# Shaping a helical minibinder against a Pyrodictium NUDIX protein

The target is a NUDIX domain protein from the archaeon Pyrodictium, and the sequence used here may be one domain of the full protein. Its binding site spans a short stretch of helix, several strands and neighboring loops rich in aromatic residues and proline.

Target sequence: MTPREAAECLSRAALQTGGSGYAAAVNLVLVYRPWPGLVVVERPARLHDPWGGDTVLPGGRLKPGEDPVTAALRETTEEACIPLDCLEPVGVIGAVEPRNAPWLRVAVVASLLRSSHCLERLHDCRGPETAWAGILGLPCRLETTPQMHPRRGVVVEGYRDWYGTLVWGMTLRAIRLLHTRLEQCGLCSTRE

Starting minibinder, 63 residues: MEEIIKDLKEAIKDFLRDVIEIAEEAGGMSWEEVDEKLKEARRKFIKKEIKVGIKLEEVEKRQ

Co-folded model of the target and the binder:
């Protein structure tokens, strides 16, 4: 799968995606080199926050009057230290909802990078919402299994890349949506 | 291209050595301790991964 093929596929999905009333947005920022991946950020550890240290997609709440694409790009520049002019948004390819707040729709935005140089600052990125920024390995076939969460002492349905990075919950559902869209275009077929 | 592949192989080897060391010590560690050591190994690797990605892009542009 090439960046152009992915862009065409996801653009079709974005044109077919209706809806409004998004409370937040997350951004699927696709990396192709040396192999497929997604830009992710680690939440800072916070006192009394059992979700601290989780790996998530860049994203956040919409400001009043802000469209979800603008929000996803803004949050990405703030949280992953990727210059705004490096991001080529494809659009909103779907929505996910937190299980504990299913009325809060989160727009799933997809974006391409203009250049691999746009990632030069990723490893040094730190901030109030970012303990660490990195890349989640993204196989063509997404396999999820029961995973022990290192901080919660509970088993979650998760994806763990070959580096050992765990995603679960709403983040995982957003990544599943990406795979569903790519599969609908005949990309990343399970038979290949 | 030969140099780029060599750099990637060395980076992968370094990461795998870190993972093997973690696995050898895992019997004395909590899940959280294993996770933190894996994150540390990943952080060292990601710098090299990004550099390799940039070099691959440059080669592709010449084609």
């Amino acid at each position: 799968m090439t960046p152009r093929e992915a862009a065409e596929c996801l653009s079709r999905a974005a044109l077919q995606t209706g809806g409004s009333g998004y409370a937040a947005a997350v951004n699927l920022v696709l990396v192709y080199r040396p192999w497929p991946g997604l830009v992710v950020v680690e939440r800072p550890a916070r006192l009394h926050d059992p979700w601290g240290g989780d790996t998530v997609l860049p994203g956040g709440r919409l400001k009043p009057g802000e469209d979800p694409v603008t929000a996803a790009l803004r949050e990405t520049t703030e949280e992953a230290c990727i210059p705004l002019d490096c991001l080529e948004p494809v659009g909103v390819i779907g929505a996910v909802e937190p299980r504990n707040a299913p009325w809060l729709r989160v727009a799933v935005v997809a974006s391409l990078l203009r250049s691999s140089h746009c990632l030069e600052r990723l490893h040094d990125c730190r901030g109030p919402e970012t303990a660490w920024a990195g890349i989640l390995g993204l196989p063509c076939r997404l396999e999820t299994t029961p995973q022990m969460h290192p901080r919660r002492g509970v088993v979650v349905e998760g994806y763990r890349d070959w580096y050992g990075t765990l995603v679960w919950g709403m983040t995982l559902r957003a990544i599943r949506l990406l795979h569903t869209r790519l599969e609908q275009c005949g990309l990343c077929s399970t038979r290949e | 291209m030969e140099e780029i592949i060599k750099d990637l192989k060395e980076a992968i080897k370094d990461f795998l050595r870190d993972v093997i060391e973690i696995a050898e010590e895992a019997g004395g560690m909590s899940w959280e301790e294993v996770d933190e050591k894996l994150k540390e190994a990943r952080r060292k690797f990601i710098k090299k991964e990004i550099k390799v990605g940039i070099k691959l892009e440059e080669v592709e542009k010449r084609q």

The binder's second helix makes most of the contacts. It begins beside target M148, P150 and R151, crosses W132, I135 and Y163, and ends between the target's R33–W35 loop and S116–L122 helix. The binder's first helix adds contacts with target W35, W162 and Y163.

Every complex described here is a computed model, and every outcome is a prediction drawn from it, with nothing measured. Each variant is made from the running best, initially the starting design, and compared with it. All mutations are in the binder.

## Along the second helix

The first variant combines V52→Q, G53→D and E57→T, and it ranks far worse. Binder V52 and G53 originally graze the target near P34, while E57 lies against target S115 and hydrogen-bonds to S116. The variant cannot be placed reliably on the target. Lost hydrogen bonds or crowding at position 53 could be responsible, but the effects cannot be separated.

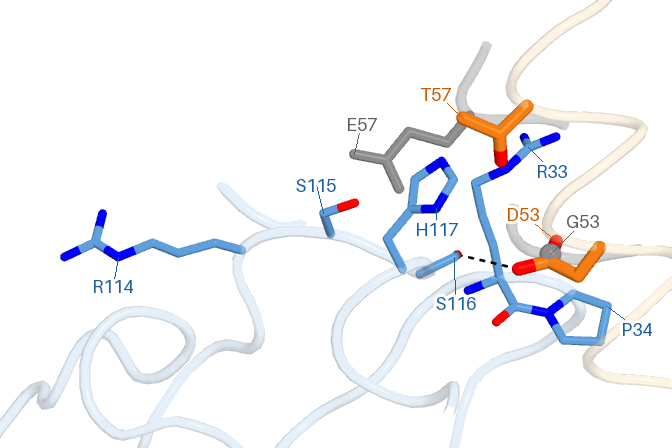
E57→T and G53→D near target R33, P34 and S116, with old side chains in gray, new ones in orange and target residues in blue. These views use one predicted model apiece and draw its polar contacts as dashes; the description keeps to bonds found in a majority of the models.

With R42→F, I50→T and E58→Q, predicted affinity falls. Binder F42 keeps arginine's contact with target Y163 but loses W132 and the hydrogen bond to the I135 backbone. Binder T50 stays against target L119 and trades L122 for a hydrogen bond to H123, while Q58 loses a faint contact with target H117. The whole binder also shifts, making it hard to single out a cause.

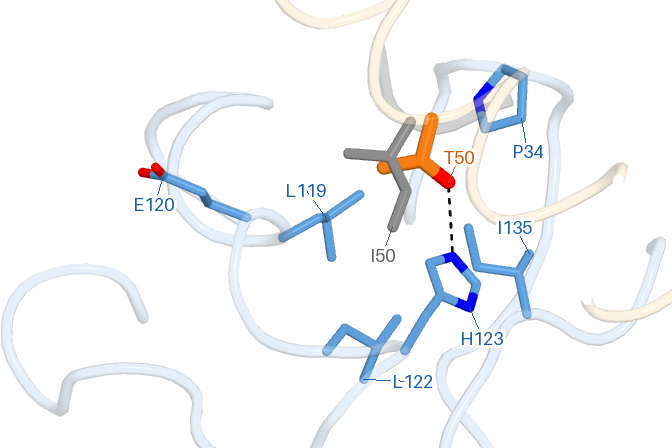
I50→T among target L119, L122, H123 and I135.

K47→E alone is strongly disfavored by the calculation. The lysine rests against target H123, and after the charge reversal no dependable binding arrangement emerges. That contact by itself does not explain so large an effect.

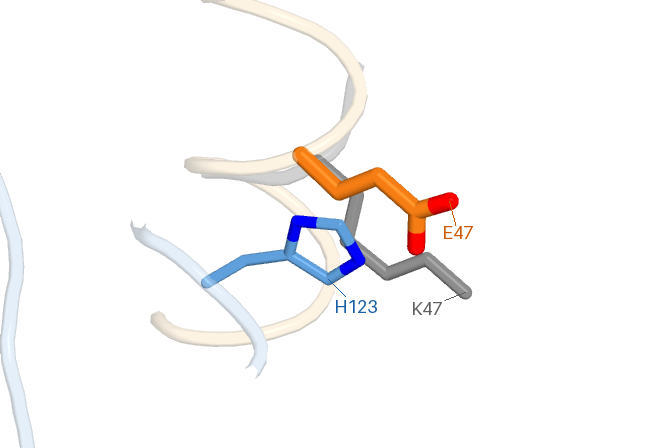
K47→E beside target H123.

## The binder's C-terminal end

E57→Q is predicted to impair binding severely. The glutamate hydrogen-bonds to both the backbone and side chain of target S116, whereas the glutamine variant has no well-defined placement. Because the two residues are nearly the same size, the result suggests that this spot needs a carboxylate, whose charged oxygens are strong hydrogen-bond acceptors.

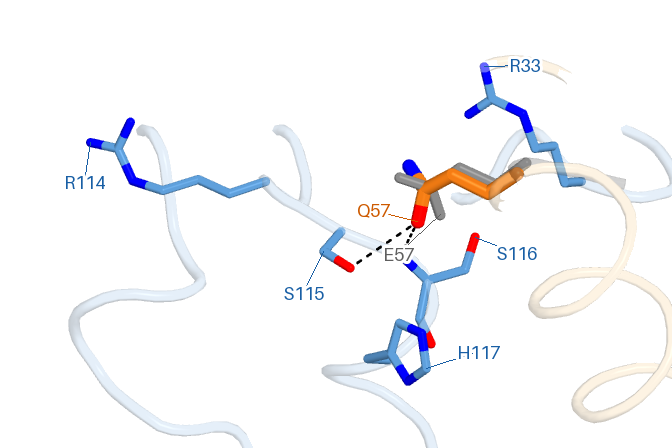
E57→Q beside target S115, S116 and H117.

The I54→Y variant is far inferior by the score. Isoleucine sits against S116, H117 and E120 on the target helix. With tyrosine the modeled complex becomes uncertain, so there are no trustworthy new contacts to inspect. A compact aliphatic group may suit this surface better than a long aromatic one.

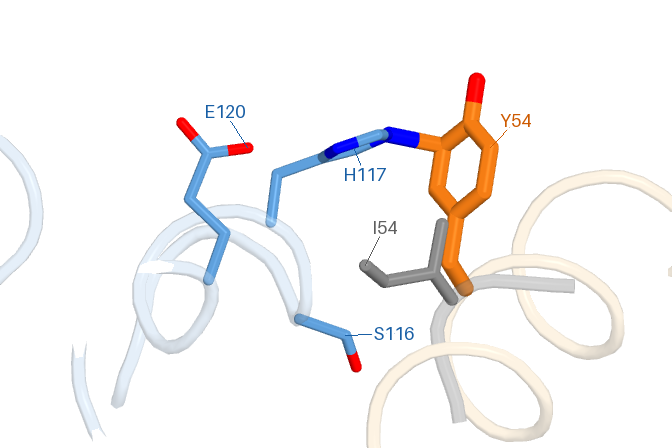
I54→Y near target S116, H117 and E120.

Predicted affinity falls sharply with L56→G. The leucine leans on target P34, and without it the binder finds no convincing position. Glycine removes the nonpolar side chain and tends to destabilize helices, and either effect could contribute.

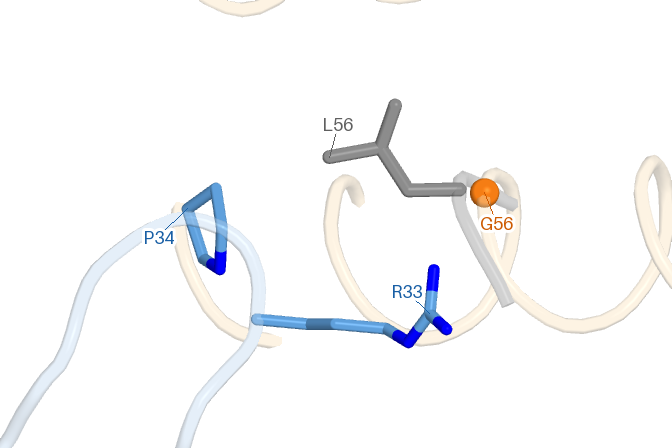
L56→G next to target R33 and P34.

## The target's strands and the flanking edges

K39→R, R42→Q and E49→D together rank much worse. In the starting design, binder K39 forms a salt bridge with target E42, binder R42 hydrogen-bonds to the target's I135 backbone, and binder E49 hydrogen-bonds to target W35 and Y163. The variant yields no reliable complex. Even mutations that preserve charge alter reach, which may disturb such distance-sensitive bonds.

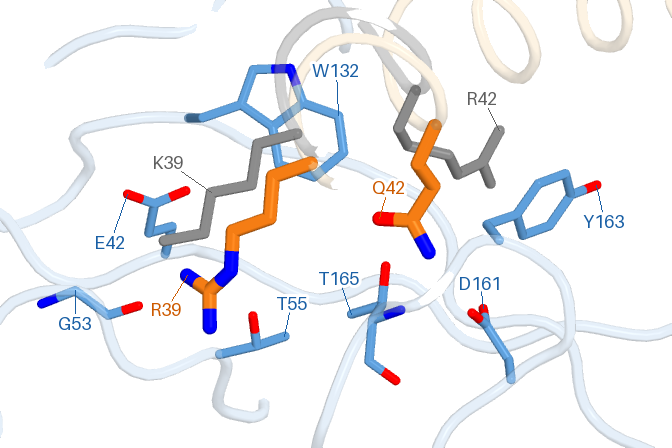
R42→Q and K39→R near target E42, G53, W132 and Y163, with the variant laid onto the earlier design's pose.

The calculation also strongly disfavors E32→D, R42→Y and E60→D. Binder Y42 retains the arginine's contacts, and D60 still forms a salt bridge with target R33. The shorter D32 no longer reaches target R151, however, and nearby packing against target M148, P150 and E42 disappears. Loosening at the start of the second helix is a plausible explanation.

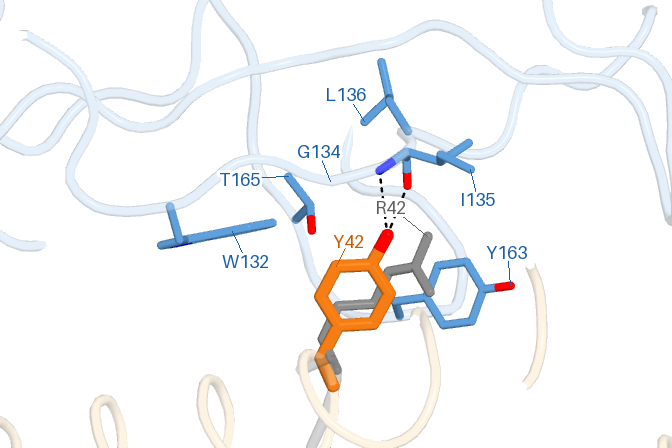
R42→Y among target W132, I135 and Y163.

I46→Q is inferior by the score. Isoleucine covers W132, G134 and I135 on a target strand. Glutamine instead hydrogen-bonds to target H123 and the I135 backbone, while binder I50 loses contact with target L122. The new bonds probably fail to repay the lost hydrophobic packing and the cost of taking an amide out of water.

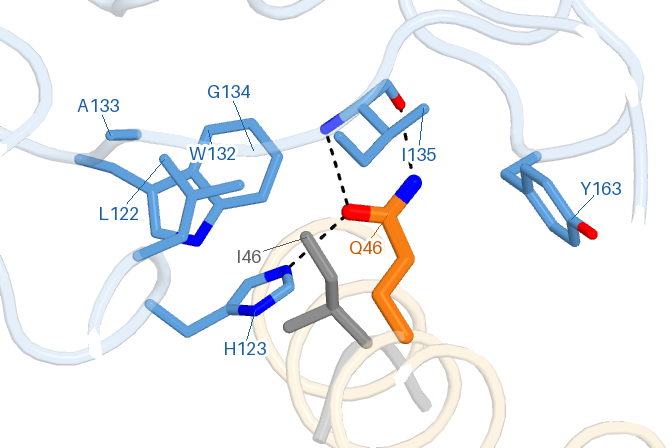
I46→Q among target H123, W132, G134 and I135.

E58→N ranks worse as well. Both side chains only brush target H117, so the local contacts offer no explanation. Farther away, binder R42 moves its hydrogen bond from target I135 to T165 and binder I46 loses target G134, though neither change is clearly the cause.

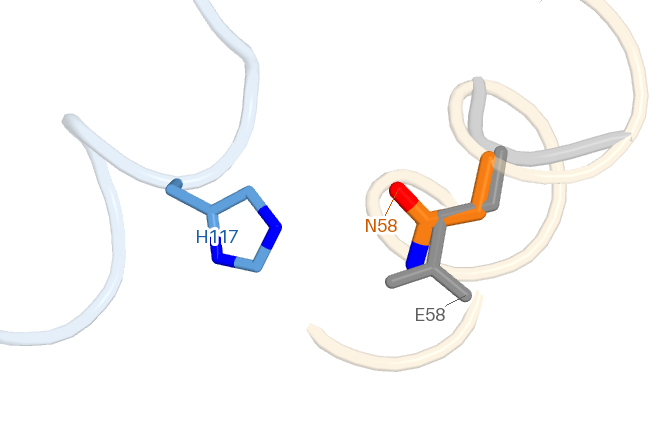
E58→N beside target H117.

## Around the aromatic loops

A variant carrying E32→I, F45→L and K47→E ranks about level with the starting design, which remains the running best. Binder I32 only skims target P150 and R151. Binder L45 keeps target Y163 but gives up phenylalanine's contacts with W35 and W162, and binder E47 stays against target H123. K47→E was strongly disfavored alone, so its effect evidently depends on the surrounding sequence.

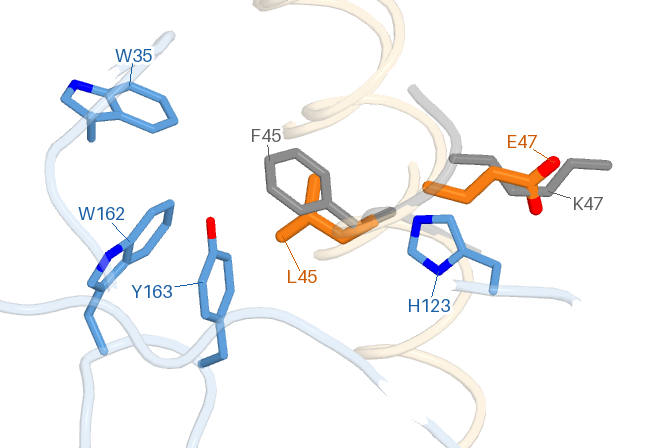
F45→L and K47→E with target W35, H123, W162 and Y163.

Combining F45→L, K47→E and E49→G is predicted to improve binding, and this variant becomes the running best. Here binder L45 reaches target W35, W162 and Y163, and binder E47 adds a hydrogen bond to target H123. Binder G49 gives up glutamate's hydrogen bonds to target W35 and Y163. Removing a charged group from these aromatic surroundings may let the helix settle more comfortably. The preceding variant also differs at position 32, so the comparison does not isolate the glycine.

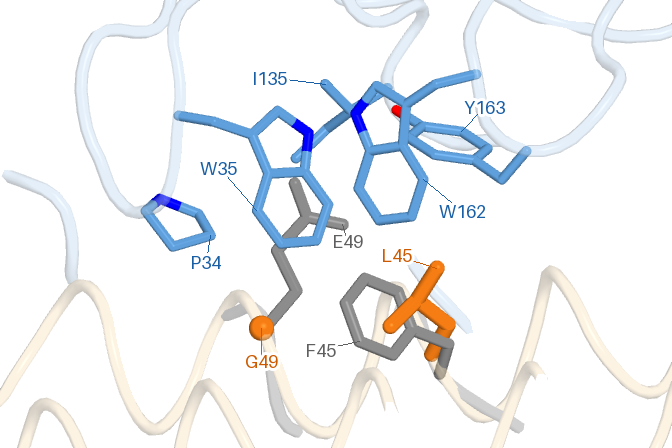
F45→L and E49→G near target P34, W35, W162 and Y163.

On this new background, W31→Y, R43→Y and I54→Y lower the predicted affinity. Binder W31 lay against target P150 and R151, whereas Y31 hardly reaches P150. Binder Y43 keeps the contact with target W132, and Y54 fits against target S116, H117 and E120, so tyrosine can be accommodated there. Hydrogen bonds to target H123 and H117 vanish, which may add to the cost of reduced packing at position 31.

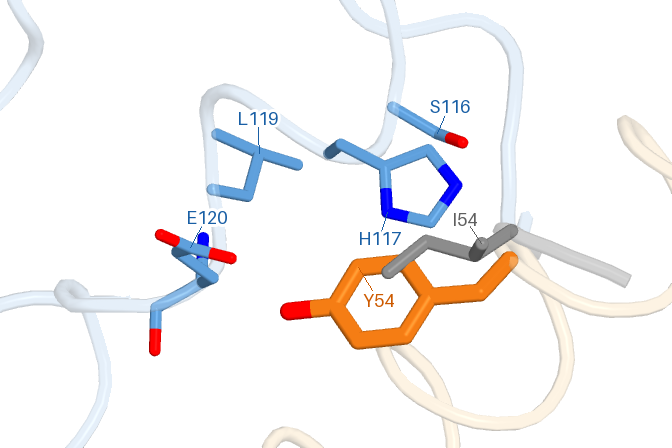
I54→Y with target S116, H117, L119 and E120.

The set L8→V, R42→L and L45→I ranks far below the running best. In the first helix, the shorter V8 loses target W35. Binder L42 retains only a trace of arginine's contact with target Y163 and none with G164, while binder I45 keeps target Y163 but loses W35 and W162. The likely lesson is that hydrophobic residues are not interchangeable, since length and branching determine which rings they can reach.

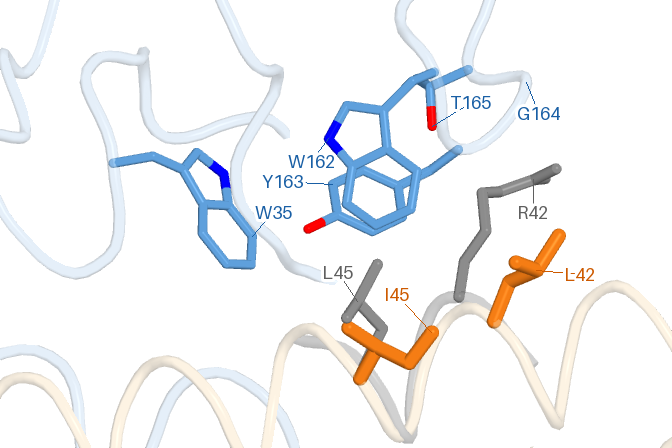
L45→I and R42→L near target W35, W162, Y163 and G164.

Introducing E47→F, G49→E and E58→Q makes predicted affinity fall steeply. Binder F47 still touches target H123 but cannot hydrogen-bond to it, and Q58 loses the bond that E58 makes to target H117 in the running best. The restored E49 regains its bonds to target W35 and Y163, yet those rings lose contact with binder L45 and F15, respectively. Glutamate here may compete with nonpolar packing, although the other mutations could matter as much.

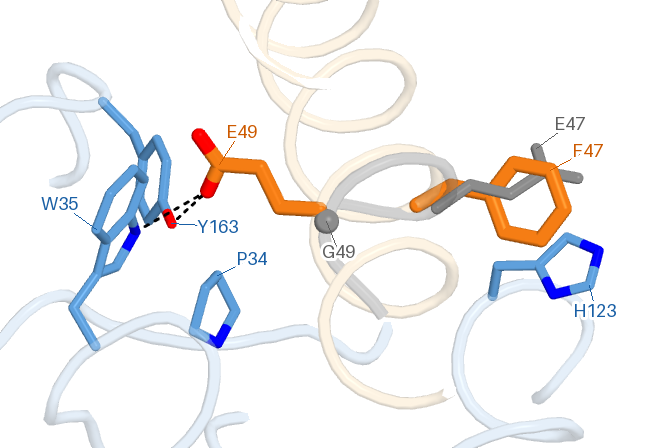
G49→E and E47→F with target P34, W35, H123 and Y163.

## From the central strands out to the loops

R43→H alone is favored by the calculation and is carried into the running best. The arginine it replaces contacts target W132. Histidine preserves that contact while also nestling against target E42 and hydrogen-bonding to it. Its compact polar ring appears well suited to a spot with both an aromatic and an acidic neighbor.

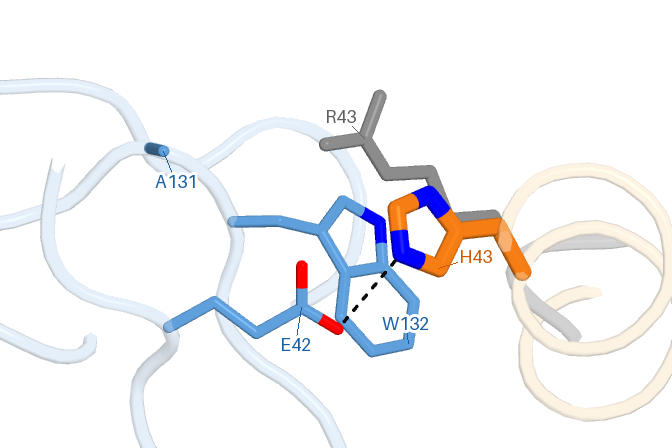
R43→H beside target E42, A131 and W132.

The variant with L16→F, W31→M and L56→M is superior by the score and takes over as the running best. Binder L16 had no stable target contact, but F16 reaches target W162, as does binder I12. The flexible M31 settles onto target M148 and P150, which tryptophan only grazed in the preceding design. Binder M56 lies against target R33, as leucine did. Added nonpolar packing probably explains the gain, though no single mutation can be credited.

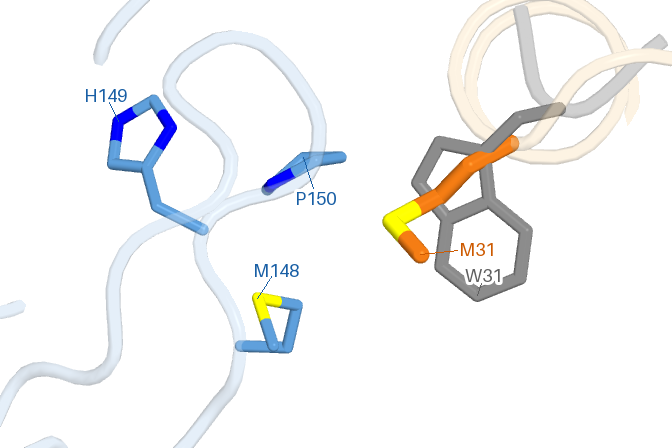
W31→M beside target M148, H149 and P150.

F15→H, G49→V and E57→A are together predicted to impair binding. Binder H15 loses phenylalanine's contact with target Y163, and A57 loses the hydrogen bonds to target S116. Binder V49 gains packing against target P34, W35 and Y163, but binder I12 and F16 let go of target W162, and M31 leaves target M148. The losses seem to outweigh the gains, leaving valine's own effect unknown.

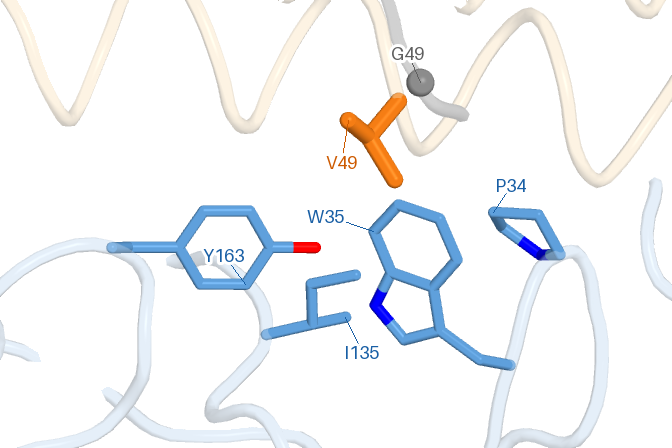
G49→V among target P34, W35, I135 and Y163.

## The interface as a whole

The best design overall carries L16→F, W31→M, R43→H, F45→L, K47→E, E49→G and L56→M. It ranks far better than the starting design, and its interface is modeled with confidence.

Final sequence: MEEIIKDLKEAIKDFFRDVIEIAEEAGGMSMEEVDEKLKEARHKLIEKGIKVGIKMEEVEKRQ

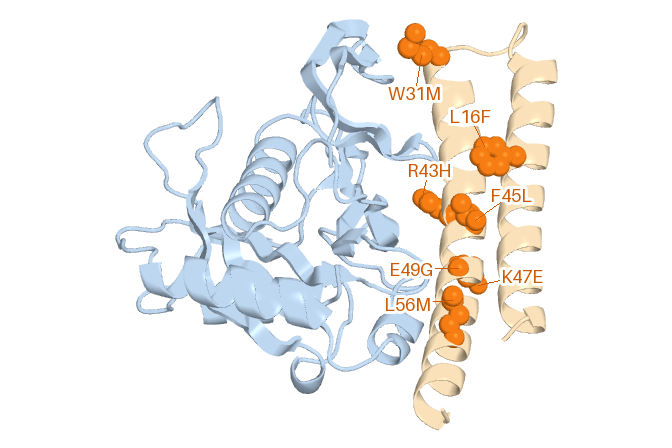
The whole final complex, with the target in pale blue, the binder in pale orange and side chains that differ from the start as orange spheres.

The predictions favor a nonpolar center built from binder L45, I46 and I50, covering target W35, L119, L122, W132, I135, W162 and Y163. Binder L8, I12, F15 and F16 extend that cover over the aromatic loops, while I54 meets the target helix and M31 meets target M148 and P150. Glycine at binder position 49 and methionine at 56 belong to the favored combination, although neither was tested alone.

Around this center, the calculations favor well-placed polar groups: binder E57 at target S116, H43 at target E42, E58 at target H117, and R42 along target Y163 to T165. Binder E47 can pair with target H123, but it is favored only alongside L45 and G49.

The predictions argue against replacing the carboxylate at binder position 57, or introducing glutamine at 46, tyrosine at 54, glycine at 56 or asparagine at 58. Every variant replacing binder R42 also ranks worse, though always with other mutations present. In these models, a new hydrogen bond is most promising when the nonpolar packing around it stays intact.